# Changing a minibinder against a SAS-6 protein

The target was a SAS-6_N domain-containing protein from Spiruromorpha.

Target sequence: IRFSRIHLNFKIEERQNRAEKEFVFCLSRDEDPLYVYMLALRRNDYELLKREQELDADFDAFPKRIIDFVTCLDSSCGSHLRTGSTDDSSVLKFELVGKMGFKWVTILSLPLQKVTDKALVSHLVERITKYQVRLRFCCIVTVAGAHLLLPRHDIP

Starting binder: QRRRRVWVVIIIFLNGNSIDINIYIFIFESDDDDDDDEVERIVRRRAMSLLREKAAANPGAKYPKLVIRRLRERERE

This is the structural model for those sequences.
């Protein structure tokens, strides 16, 4: 049986920017390091999004509501994820879609901006650094394992 | 014509102030003769392998969550 596989990583990171809480949403793929889209939402940014899309969650609960939707235990809900390009190729819509009666409804649409230039380089360096730490840990364990397996040599 | 079977595997890690959601979409393009149970076994086996791989990349994460489900239509609409 043949299959194709598509990977999406969707990361939500809470950070403080000038003492202001913000959520950074990042969509990326392992297969394509240049496929990186981001949206940073501060409280004021979220209030505009909430009004435009008629959301009922407050800012602090927003990430949890997304997780709950993505992991919906009731598979009969017909919950779906959708990504779509806009006319502006620099914006990718990451959308949560659900069924309401006879109708498919876009519950949430996040406009993610394509990460380019300096920001992309910073993202890639951070990603590579994460892999380098992982590789160094694996090498340390391997060397330690080999040392532990070696018989104690001759005289000290 | 050709039958499409779409499965989604979702792996979620919680790391302090971050949430890492990995979504894998498996698209099986096959004849009607293929066993649905065999496709499910393949997906579950791959999901466990991916979980182990991602867990190694997230050593400080607690309570990784794995969701496996079949979609009736393509998710990339």
């Amino acid at each position: 049986i043949r299959f194709s596989r598509i990977h999406l990583n969707f990361k939500i990171e809470e950070r403080q920017n000038r003492a202001e809480k913000e959520f950074v949403f990042c969509l990326s793929r392992d297969e394509d390091p240049l496929y990186v889209y981001m949206l940073a939402l501060r409280r004021n940014d979220y209030e505009l999004l909430k009004r435009e899309q008629e959301l009922d969650a407050d800012f602090d609960a927003f990430p949890k509501r997304i997780i709950d939707f993505v992991t919906c235990l009731d598979s009969s809900c017909g919950s779906h994820l959708r990504t779509g390009s806009t006319d502006d190729s620099s914006v990718l819509k990451f959308e949560l879609v659900g069924k309401m009666g006879f109708k498919w409804v876009t519950i949430l649409s996040l406009p993610l901006q394509k990460v380019t230039d300096k920001a992309l380089v910073s993202h890639l360096v951070e990603r590579i650094t994460k892999y380098q730490v992982r590789l160094r840990f694996c090498c340390i364990v391997t060397v330690a394992g080999a040392h532990l397996l070696l018989p104690r040599h001759d005289i000290p | 014509q050709r039958r499409r079977r779409v499965w989604v595997v979702i792996i979620i890690f919680l790391n302090g102030n971050s949430i890492d959601i990995n979504i894998y979409i498996f698209i099986f393009e096959s004849d009607d003769d293929d066993d649905d149970d065999e496709v499910e076994r393949i997906v579950r086996r791959r999901a466990m392998s991916l979980l182990r791989e991602k867990a190694a990349a997230n050593p400080g994460a607690k309570y990784p969550k794995l969701v496996i489900r079949r979609l009736r239509e393509r998710e990339r609409e």

All structures and effects on binding were predicted by a computer model, not measured.

Round 1. The I27T variant's estimated affinity was close to that of the starting design, which remained the template. Isoleucine and threonine made the same backbone hydrogen bond from the binder's second strand to target S4, which may explain the tolerance. Binder E38 and I42 lost contact with target I1 at no apparent cost.

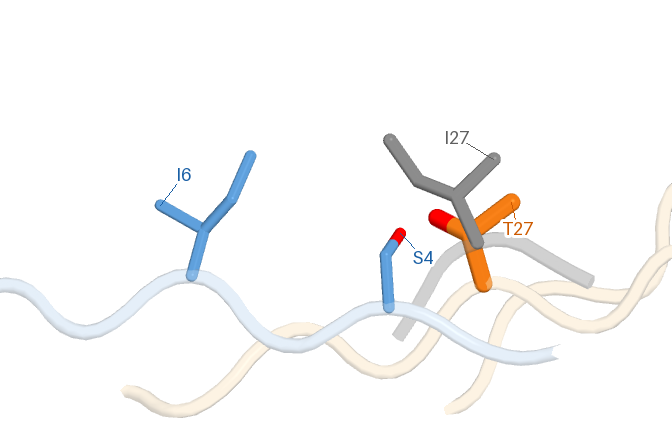
I27T near target S4 and I6, with the old side chain in gray, the new one in orange and target residues in blue. Here and below, any dashes link polar atoms that lie close in one sampled model; the text goes by what most predictions agree on, which may be fewer bonds.

Round 2. Per the model, I21V, Y24L and F28W together probably impaired recognition severely. These second-strand residues kept their target partners: F10 for position 21, R5 and H7 for 24, and I1 and F3 for 28. However, the binder shifted, separating its I19 from target I12 and its D34 and E38 from target I1. No single change could be blamed.

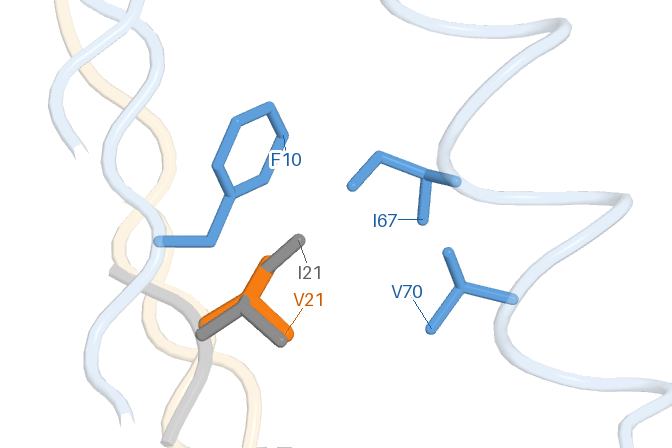
I21V with target F10, I67 and V70.

Round 3. For I21E, E38D and R69N, the model indicated greatly impaired binding. In the template, binder I21 lay against target F10, helix residue E38 touched target I1, and third-strand R69 hydrogen-bonded to the backbone of target S79. The variant could not be placed reliably. A charge beside the hydrophobic F10 was a plausible cause, though never tested alone.

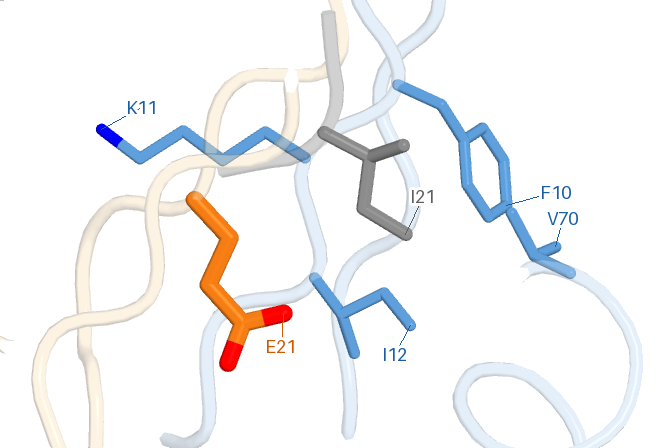
I21E with target F10, K11, I12 and V70.

Round 4. The N17G variant's affinity was estimated to be near the template's. This binder loop residue bonded to target E14 through its backbone, and glycine did the same, suggesting that the asparagine side chain added little.

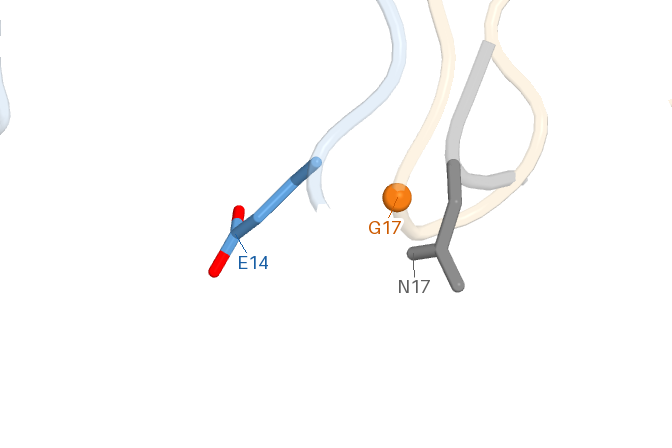
N17G beside target E14.

Round 5. According to the model, Y24T, V39F and N58Y probably weakened recognition sharply. Binder Y24 had rested against target R5 and H7, whereas threonine hydrogen-bonded to H7 and gave up R5. Helix residue F39 found no lasting partner, and loop residue Y58 gained a hydrogen bond to target K130. Binder R46 also came close to target R5, so repulsion may have contributed.

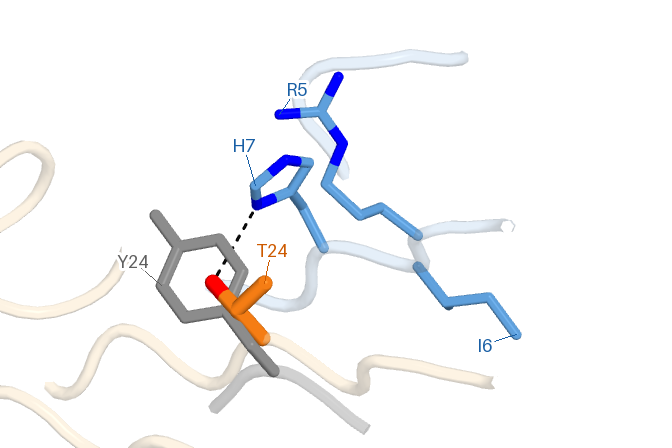
Y24T with target R5, I6 and H7.

Round 6. The prediction for N22L, I23Y and L50D was much poorer binding. Binder N22 had hydrogen-bonded to target H7 and N9, I23 had nestled against target L81, and helix residue L50 had grazed target R5. Lost hydrogen bonding or crowding by tyrosine could have mattered, but the model found no dependable arrangement to inspect.

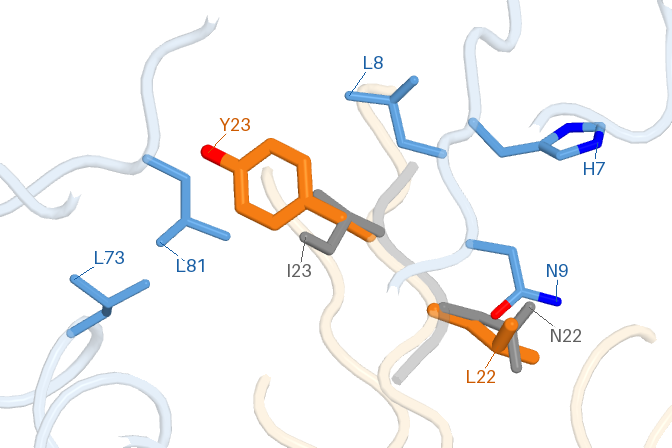
I23Y and N22L with target H7, L8, N9, L73 and L81.

Round 7. The D20L variant's estimated affinity fell far below the template's. On the second strand, aspartate had hydrogen-bonded to target N9. Leucine instead leaned on target K11, and binder N22 also lost its bond to N9. A hydrophobic side chain apparently suited this polar, positively charged patch poorly.

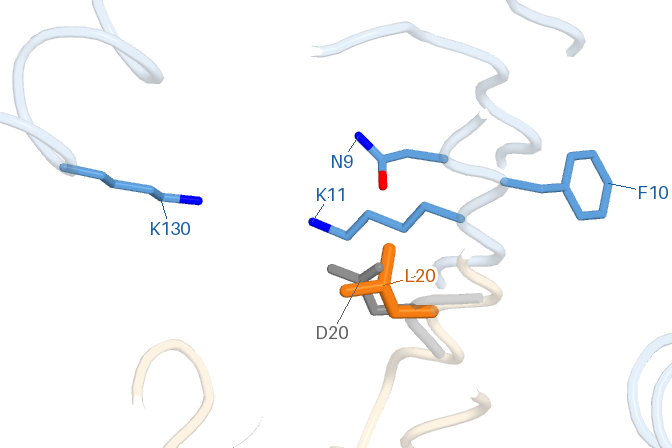
D20L with target N9, F10, K11 and K130.

Round 8. Per the model, N22F probably impaired recognition. Phenylalanine lay against target N9 but could not reproduce asparagine's hydrogen bonds to target H7 and N9, and binder D20 lost its own bond to N9. This stretch of the strand again seemed to need polar side chains.

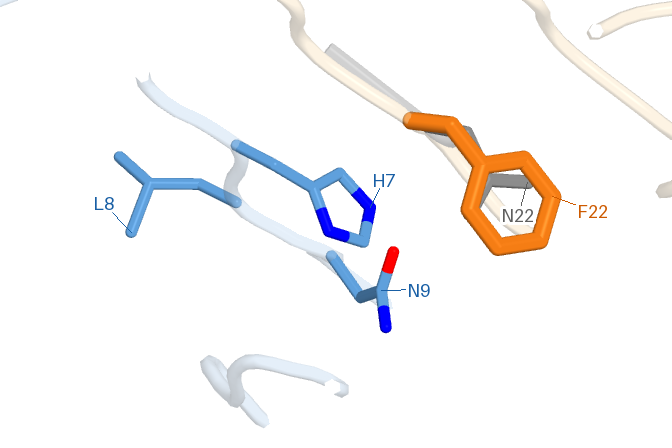
N22F with target H7, L8 and N9.

Round 9. For F28A, the model indicated essentially unaltered binding. Phenylalanine had touched target I1 and F3, while alanine reached only F3. New contacts from binder I42 and V43 to target F3, and from binder D35 to target I1, may have compensated for the missing ring.

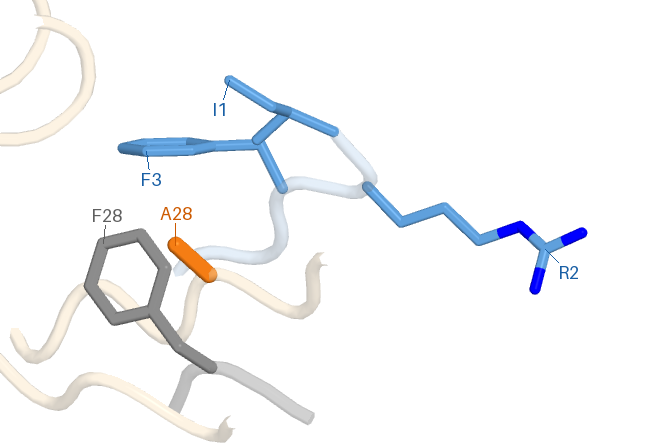
F28A with target I1, R2 and F3.

Round 10. The R46E variant's affinity was estimated to be higher than the template's. Like arginine, glutamate at this helix position rested against target F3, but it also formed a salt bridge with target R5. Binder I42 gained contact with target F3, and L50 with target R5. Offering that arginine an opposite charge probably explained the gain, and this variant became the template.

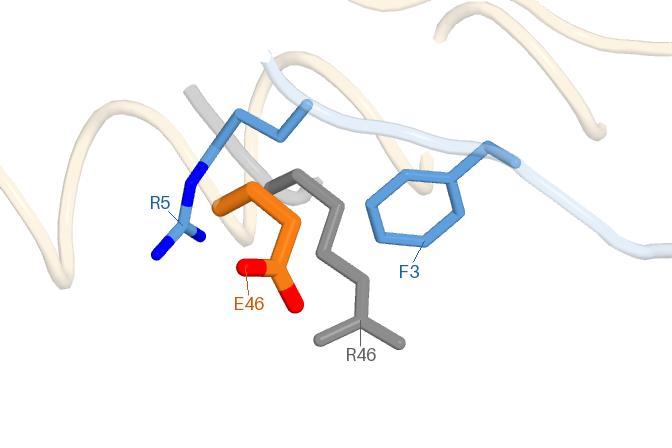
R46E with target F3 and R5.

Round 11. By the model's account, E29I probably left recognition intact. Both side chains, late in the second strand, only brushed target R2, so there seemed little to lose. Binder R69 gained a hydrogen bond to the backbone of target L73 without clear benefit, and the change was not kept.

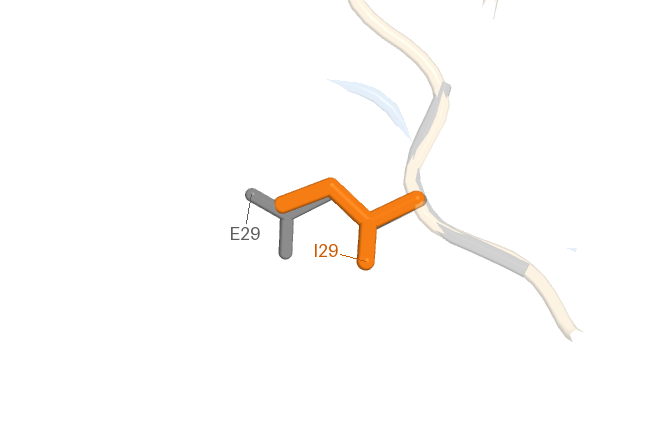
E29I, with no target residue close enough to draw.

Round 12. Modelling Y24S, E29Y and R76Y gave impaired binding. Serine hydrogen-bonded to target H7 but lacked tyrosine's packing against target R5 and H7. Binder Y29 gained a backbone bond to target R2, while loop position 76 stayed unengaged. The binder shifted, with its N22 losing target H7 and its L50 losing target R5. Removing the ring at 24 may have hurt, though that change was not isolated.

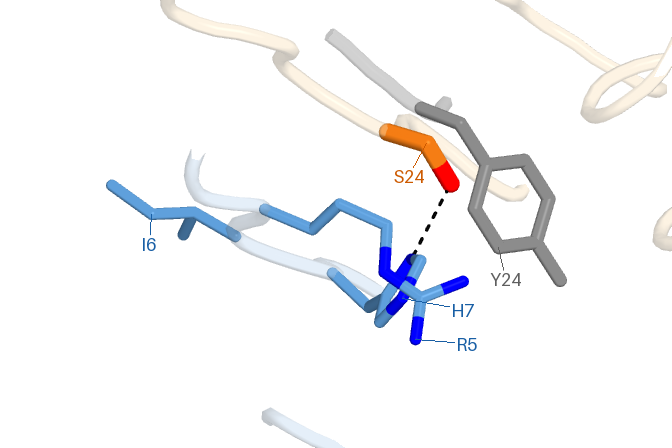
Y24S with target R5, I6 and H7.

Round 13. With I21M, E29D and R76M, estimated affinity stayed close to the template's. Methionine preserved isoleucine's contacts with target F10 and V70, consistent with a hydrophobic site. Binder D29 made a backbone bond to target R2, and M76 had no stable partner. The binder shifted and added contacts with target F94 and T71, but the changes were not carried forward.

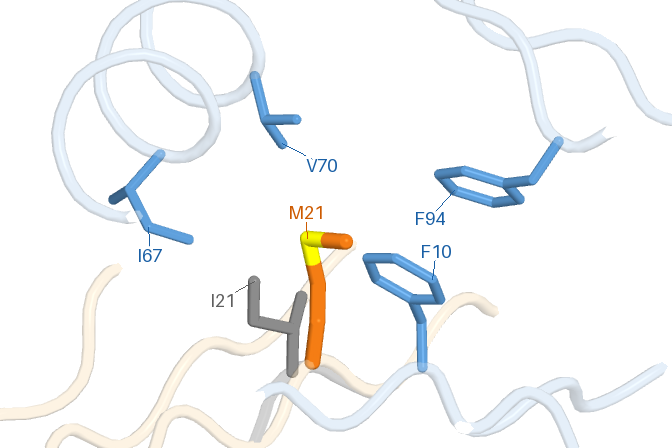
I21M with target F10, I67, V70 and F94.

Round 14. The model suggested that F28G probably weakened recognition. Phenylalanine's packing against target I1 and F3 gave way to glancing contact with R2 and F3, and binder E46 also came away from F3. Alanine had been tolerated on the earlier template, so glycine perhaps offered too little surface or made the strand too flexible.

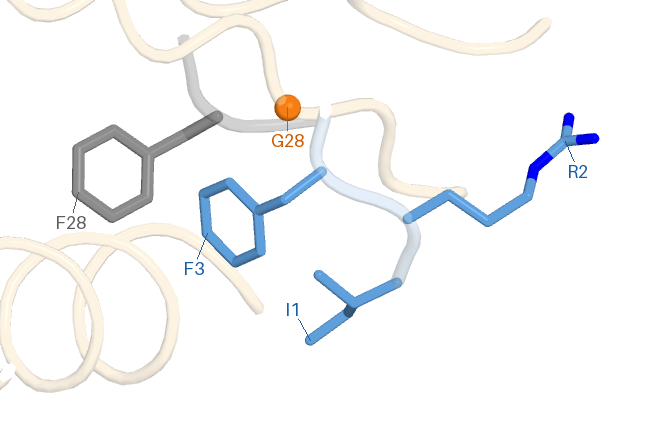
F28G with target I1, R2 and F3.

Round 15. The computed result for F28H, E29F and E53D was poorer binding. Histidine retained target F3 but not I1, binder F29 made no lasting contact, and helix residue D53 only skimmed target R134. Binder Y24 and L50 lost target R5, and E46 lost target F3. Looser packing there may have been responsible, whichever change caused it.

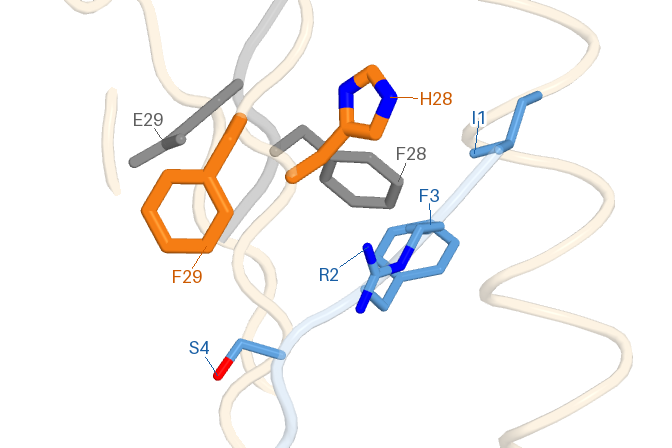
F28H and E29F with target I1, R2, F3 and S4.

Round 16. The variant with E29I, S30T and R69Y had a higher estimated affinity than the template. Binder R69 had only grazed target T71 and L73 in that template. Tyrosine settled against target L73 and H80 and hydrogen-bonded to the backbone of L81, while binder I29 and T30 scarcely reached the target. As the binder shifted, its I21 met target I67, I23 met target F94, and D20 traded its bond to target N9 for contact with K11. Tyrosine seemed the likeliest contributor but was never tested alone. All three changes were kept.

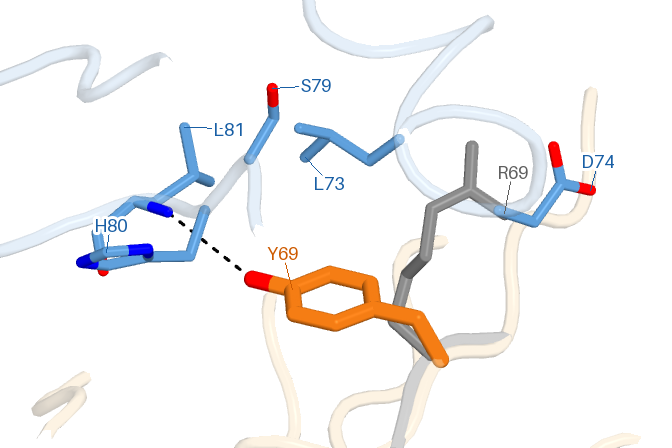
R69Y with target L73, D74, S79, H80 and L81.

The best design overall carried E29I, S30T, R46E and R69Y, and was predicted to bind better than the start.

Final binder: QRRRRVWVVIIIFLNGNSIDINIYIFIFITDDDDDDDEVERIVRREAMSLLREKAAANPGAKYPKLVIYRLRERERE

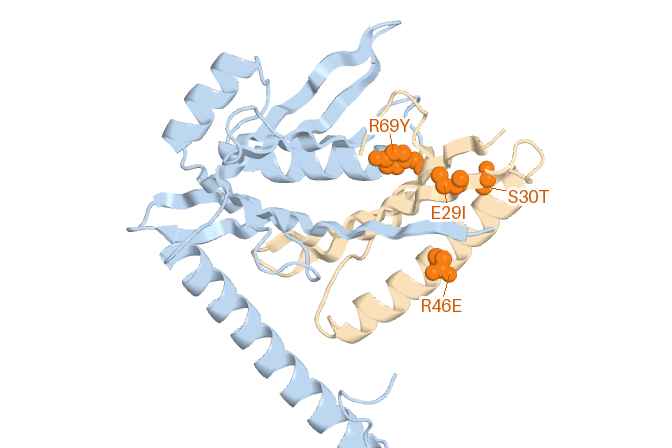
The final complex, with the target in pale blue, the binder in pale orange and side chains that differ from the start as orange spheres.

Against this target, the predictions favor a binder whose residues 17 to 27 pair backbone to backbone with the target strand from E14 to S4. They favor hydrophobic side chains at binder 19, 21 and 23, facing target F10, I67, L81 and F94. On the other face, they favor polar binder D20 and N22 beside target H7, N9 and K11, followed by aromatic Y24 and F26 over target H7, R5 and F3. Beyond that strand, they favor glutamate at binder 46 opposite target R5 and, less certainly, tyrosine at 69 against target L73 and H80.

The clearest things to avoid are hydrophobic replacements at binder 20 or 22 and glycine at 28. A charge at 21 and loss of the ring at 24 also came with weaker predicted binding, though both were tried only alongside other changes.